Scientist: The target is a DUF1841 family protein from Pseudomonadota: MNKYNPLKATEPEEWLACDESERMALINRFHLDSCADVPEGAENMHATVHLIVENQLAEGFESVSAAISKLVFQGMDRHEAIHAVGAVLSEEMFELYRGSNAQWDQNKYDKRLDKLSAMRWRKGKW

The starting nanobody, numbered sequentially along its chain, is: DVQLQESGGGLVQAGGSLRLSCAASGSTFSITIMGWWRQAPGKEREFVARILDGVNTNLADSVKGRFTISIDSAENTLALQMNRLKPEDTAVYYCFAFATTQYWGQGTQVTVSS

Predicted complex (target, then binder):
């Protein structure tokens, strides 16, 4: 894979054929080239969350693909949709780290993704 | 998918040491959180230690100062160094990882005799 463009769907087999460092480098390169709005000092975490969402899509997580399709249908571009899913993912992952007995709750993640909409995202009520 | 395989469990006398290892493999492993949980007979599974991105560690109060968690990012291998083992550390130790979702190993038995 020579270039990564999150505005278009990736081929799962091509994406999964890249190793982790290649996938991360492709994402970082895209954000650098596009001058994306990434908070200063959070570039690695932002790229990591972006990577996980693309990996979930490539592995066929239906909740993620359904959320991306819905957000794009509602007028978001695919890159922004990835970031919206990534915000939910980031919060659920942070619960794992912060909660000493917390475990990953796939049902909660899926339900939160199901509630995403372009309107809720733009209003900050996601 | 990520697959986790634990090793290094066994029988050790109180005061002794063991080093557990967990090897991660699979076609997609952006592993951001790895760690250890344990389950003693008749008890619920309990948190032992976790590490975020190879640097940020958190250990349960019951093992602080005795256990150390580390990761070899080049080989995706998680380690738990267990020192000054006590009979109450006897349990099945499970490796876990978060990549696209949470993954668990099959567990390795640690038995600490008095």

Colleague: All structures and binding effects here are computed and would need experimental confirmation.

Scientist: The first change is T100V, in the binder's CDR3. T100 rests against the target's N55, Q56, E59 and F61, with hydrogen bonds to Q56 and E59. Does the design gain or lose affinity?

Colleague: It loses predicted affinity, and no reliable bound structure emerges. Valine has nearly threonine's shape but no hydroxyl, so the bond to the target's E59 probably matters.

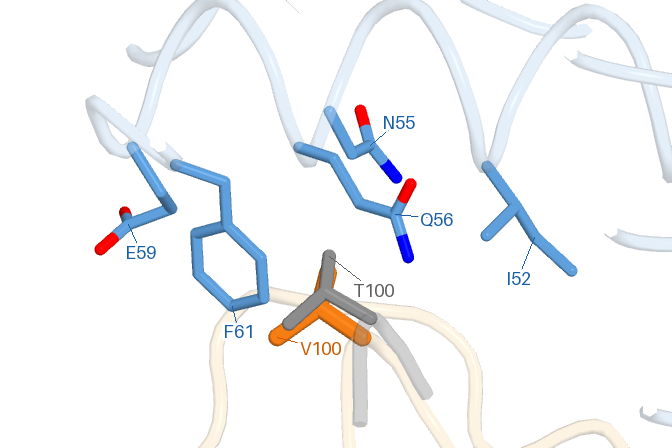
T100V beside target N55, Q56, E59 and F61, with the old side chain gray, the new one orange and target residues blue. Only one of the repeated predictions is pictured each time, with dashes for its possible hydrogen bonds; a bond that most other predictions lack is treated as absent in the text.

Scientist: In CDR2, R50 lies against the target's Y97 and hydrogen-bonds to the backbone of L96, Y97 and G99. What effect does R50W have?

Colleague: Predicted affinity falls sharply, with no convincing placement on the target. A bulky, rigid ring probably cannot reproduce those backbone bonds.

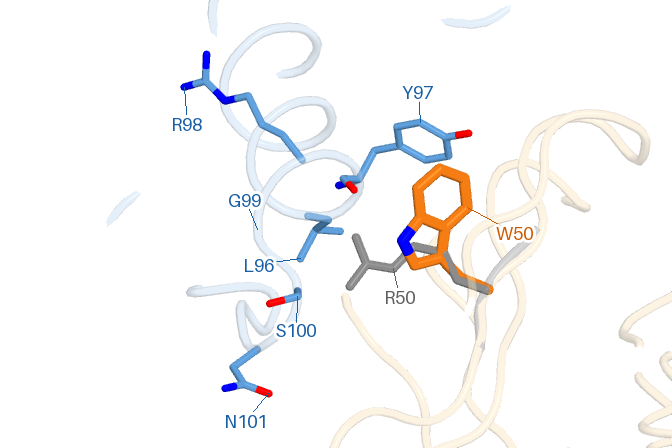
R50W laid onto the parent's pose, with target L96, Y97 and G99.

Scientist: Back at T100, with its bonds to the target's Q56 and E59, does T100N raise binding?

Colleague: In the model it does, and this becomes the parent sequence. Asparagine keeps both bonds, perhaps the polar contact valine lacks, though it loses threonine's packing. The binder's F29 and I33 gain contacts while W37 loses some, so the benefit may arise elsewhere.

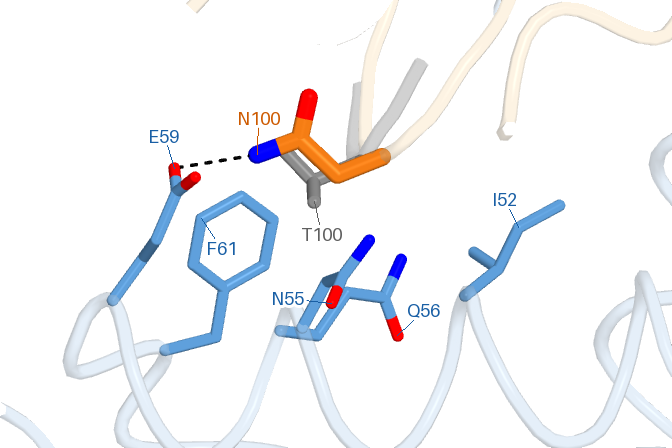
T100N with target N55, Q56, E59 and F61.

Scientist: R50 still bonds to the target's backbone at L96, Y97 and G99. Does R50N make the binder stickier?

Colleague: Yes, it is predicted to be stickier, so N50 joins N100 in the parent sequence. The amide keeps the bonds to the target's L96 and Y97, and the binder's F29 shifts onto target L16, N55 and E59. A compact hydrogen-bond donor may fit here more easily than arginine.

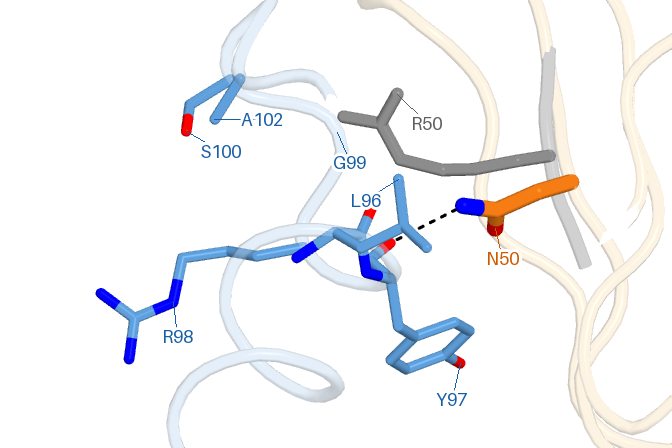
R50N with target L96, Y97 and G99.

Scientist: In CDR1, S30 touches and hydrogen-bonds to the target's E20. After S30D, how well does the design bind?

Colleague: Less well, by the prediction. Aspartate reaches the target's L51 and I52 and bonds to N55, but its negative charge sits near E20, and repulsion probably outweighs those gains.

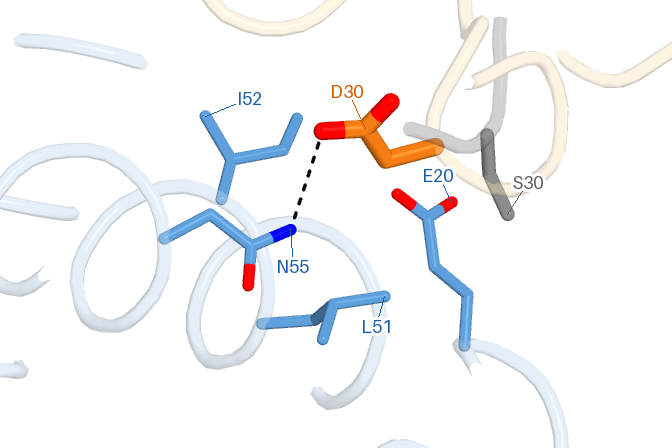
S30D with target E20, L51, I52 and N55.

Scientist: Q102 in CDR3 leans on the target's W104 and bonds to its backbone. Is Q102L a gain or a loss?

Colleague: A predicted loss. Leucine touches the target's L96 and W104, but the extra hydrophobic contact apparently cannot replace the hydrogen bond.

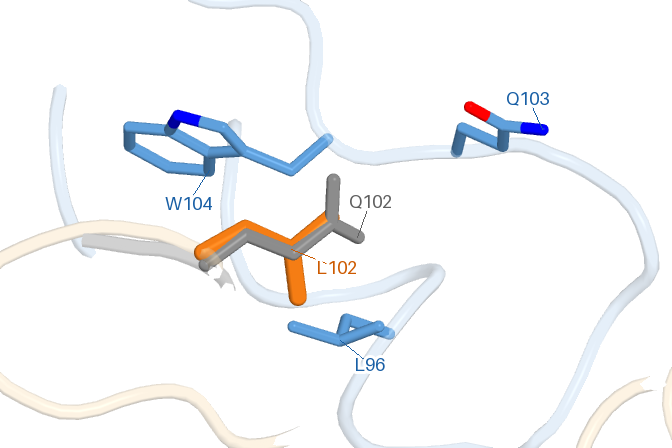
Q102L with target L96 and W104.

Scientist: I33 in CDR1 sits against the target's L96 and Y97. Evaluate I33F.

Colleague: There is no discernible effect on predicted affinity, so I33 stays. The ring also reaches the target's M93, and the binder's D53 gains contacts while F29 loses some. Either hydrophobic side chain seems acceptable.

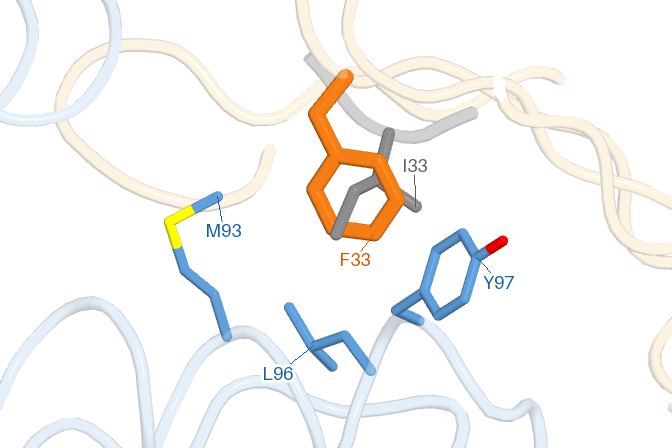
I33F with target M93, L96 and Y97.

Scientist: F98 in CDR3 nestles among the target's L89, M93, L96 and W104. Say whether F98R raises binding.

Colleague: It doesn't; predicted binding drops steeply, and the complex becomes uncertain. Burying a charge among those hydrophobic residues is probably costly.

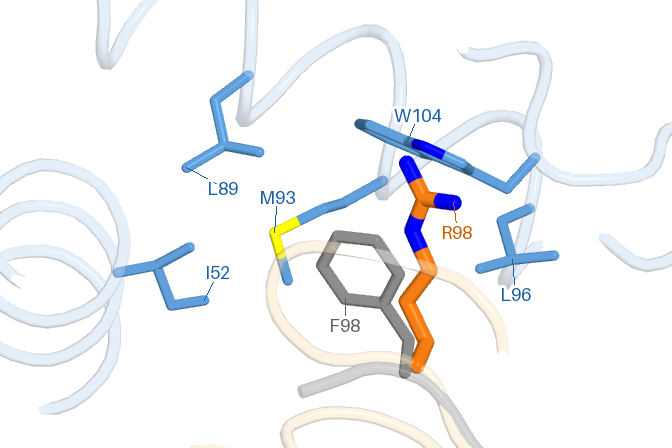
F98R laid onto the parent's pose, with target L89, M93, L96 and W104.

Scientist: T28 in CDR1 only grazes the target's E20 and R23. Is T28S stickier?

Colleague: No, it is modelled as about equally sticky and isn't kept. Serine bonds to the target's R23, while the binder's T101 loses its bond to target Q106, so the two may cancel.

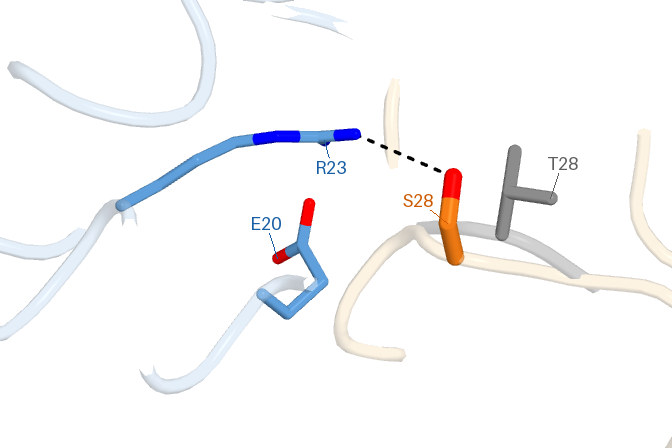
T28S with target E20 and R23.

Scientist: Return to F98, among the target's L89, M93, L96 and W104. How well does F98S bind?

Colleague: Far less well, the model suggests, and it finds no dependable binding position. A small polar side chain probably leaves that hydrophobic patch uncovered.

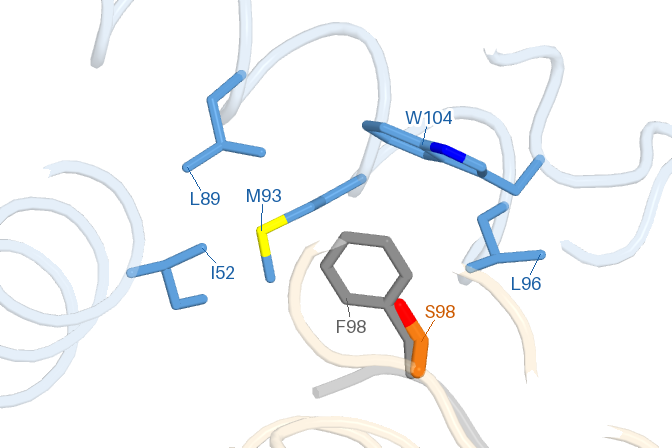
F98S laid onto the parent's pose, with target L89, M93, L96 and W104.

Scientist: T32 in CDR1 presses on the target's M93. Does T32D gain or lose affinity?

Colleague: It loses predicted affinity. Aspartate only brushes the target's T48, I52, M93 and Y97, and this largely nonpolar neighborhood probably offers its charge little support.

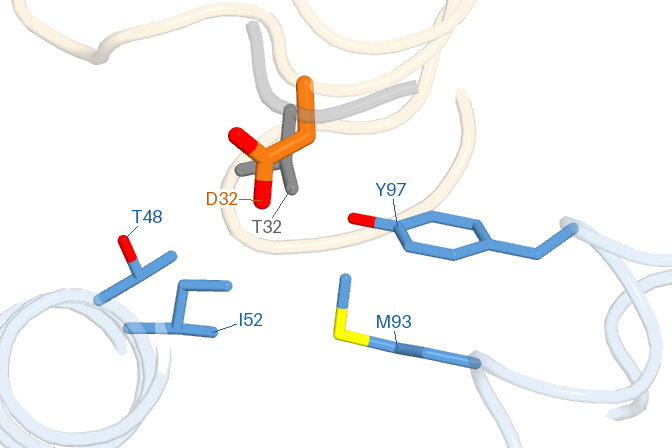
T32D with target T48, I52, M93 and Y97.

Scientist: N58 in CDR2 touches the target's Y97 and bonds to the backbone of Y97 and R98. What does N58D do?

Colleague: Computed affinity decreases. Aspartate still touches the target's Y97 but loses the backbone bonds, probably because it cannot donate hydrogen bonds to carbonyl oxygens as an amide does.

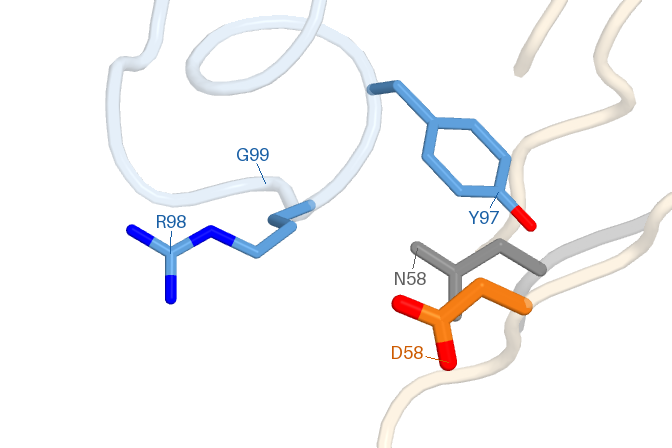
N58D with target Y97 and R98.

Scientist: The binder's N50 rests on the target's Y97 and bonds to the backbone of L96 and Y97. Does N50D raise binding?

Colleague: It doesn't; it greatly lowers predicted binding and leaves no trustworthy complex. Arginine and asparagine can both donate to backbone carbonyls, whereas aspartate would likely face them with a negative charge.

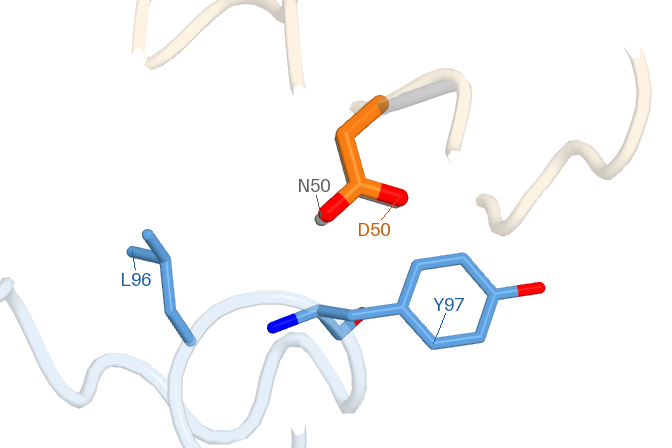
N50D laid onto the parent's pose, with target L96 and Y97.

Scientist: Does F98G, at the ring touching the target's L89, M93, L96 and W104, make the binder stickier?

Colleague: No, it is predicted to be much less sticky, with its placement unresolved. Glycine removes the side chain altogether, which suggests that the ring's packing is needed, beyond simply avoiding charge or polarity.

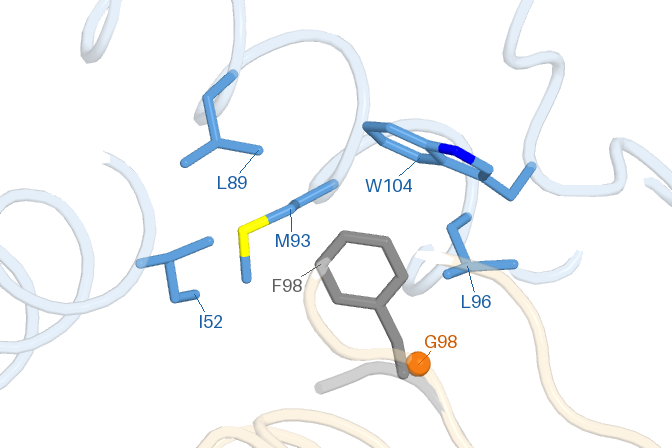
F98G laid onto the parent's pose, with target L89, M93, L96 and W104.

Scientist: In the current parent sequence, N100 makes just a backbone hydrogen bond with the target's Q56. After N100T, how well does it bind?

Colleague: Better, by the prediction, and this becomes the parent sequence. Threonine restores the bond to the target's E59 and the packing on N55, Q56, E59 and F61, while the binder's F29 returns to target E20 and S21. The preference seems to depend on position 50: asparagine bonds to E59 when the binder carries R50, but not when it carries N50.

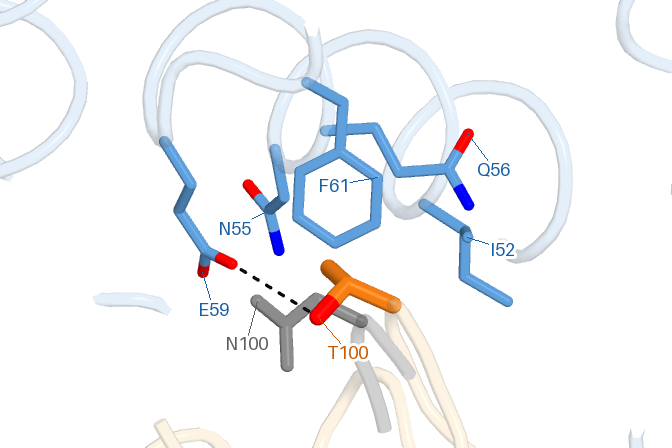
N100T with target N55, Q56, E59 and F61.

Scientist: The binder's T28 now has a backbone hydrogen bond with the target's E20. Does T28V gain or lose affinity?

Colleague: Neither, as modelled, so T28 stays. Valine keeps that bond, which presumably depends little on the side chain.

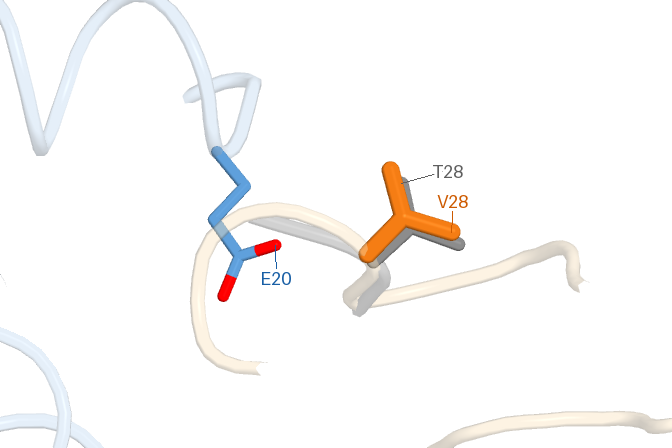
T28V with target E20.

Scientist: G26 in CDR1 lies just within reach of the target's E20. Evaluate G26Y.

Colleague: Predicted affinity decreases. Tyrosine finds no lasting target contact, and the binder's T28 and F29 lose their backbone bonds with target E20. Glycine may permit a loop shape that tyrosine disturbs.

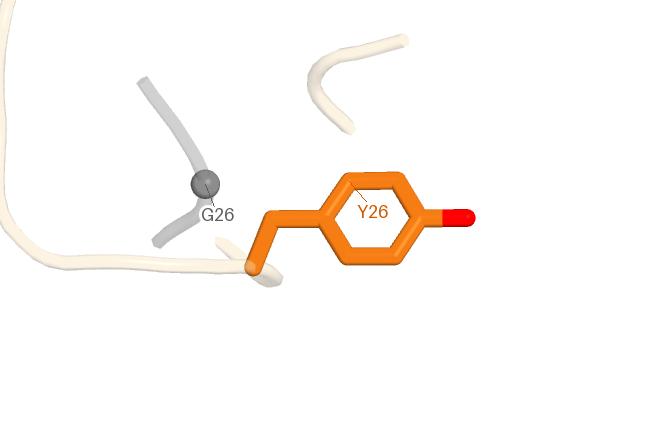
G26Y, with no target residue close enough to be drawn.

Scientist: F98 still contacts the target's L89, M93, L96 and W104. Does F98Y raise binding?

Colleague: It doesn't; it lowers predicted binding, though less than the other changes there. Tyrosine keeps the packing and adds a bond to the target's Q56, while the binder's T101 loses its bond to target Q106. Burying the hydroxyl may cost more than the new bond repays.

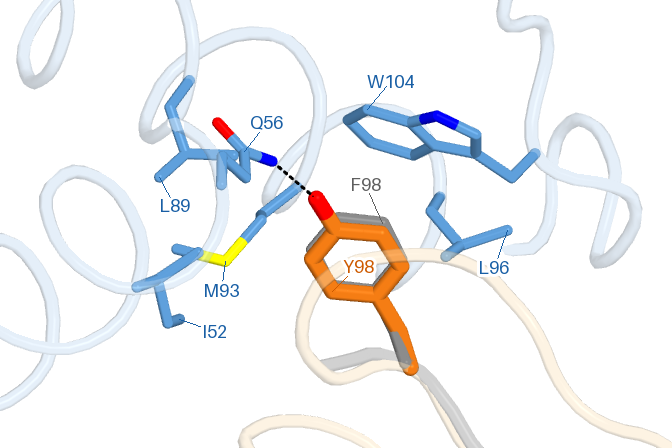
F98Y with target Q56, L89, M93, L96 and W104.

Scientist: The binder's N56, in CDR2, lies against the target's Y97. Is N56L stickier?

Colleague: No, it is predicted to be about equally sticky, so N56 stays. Leucine touches the same tyrosine, suggesting that this contact doesn't need an amide.

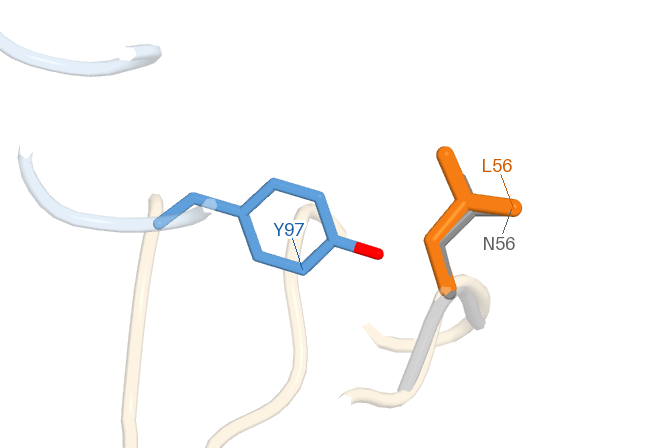
N56L with target Y97.

Scientist: Which design is best overall?

Colleague: The one differing from the start only by R50N, since position 100 returns to threonine. It is predicted to bind far better than the starting design, with a confidently modelled interface: DVQLQESGGGLVQAGGSLRLSCAASGSTFSITIMGWWRQAPGKEREFVANILDGVNTNLADSVKGRFTISIDSAENTLALQMNRLKPEDTAVYYCFAFATTQYWGQGTQVTVSS

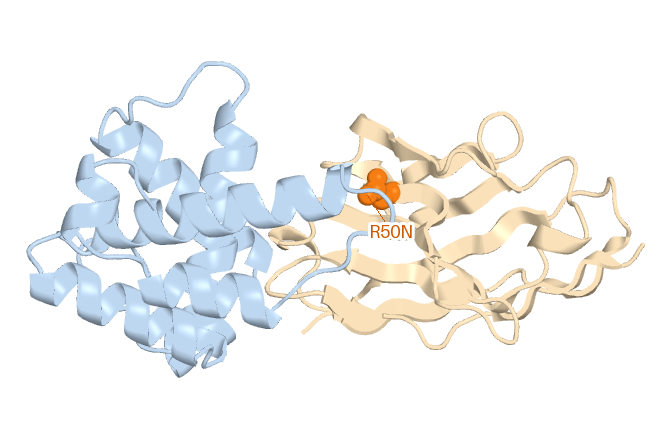
The whole final complex, with the target pale blue, the binder pale orange and the changed side chain as orange spheres.

Scientist: What does this target want from a binder?

Colleague: The predictions favor phenylalanine at binder position 98, covering the target's L89, M93, L96 and W104. They favor neutral hydrogen-bond donors along the target's backbone: N50 and N58 around target Y97, and Q102 at target W104. Position 100 does best with a polar side chain that reaches the target's E59, which means threonine when paired with N50. Binder positions 28, 33 and 56 tolerate the changes tried, without a predicted gain.

The predictions disfavor aspartate at binder positions 30, 32, 50 and 58, bulky rings at 26 and 50, and nonpolar replacements at 100 and 102. At 98, even an added hydroxyl is a computed setback, and losing the ring is a severe one.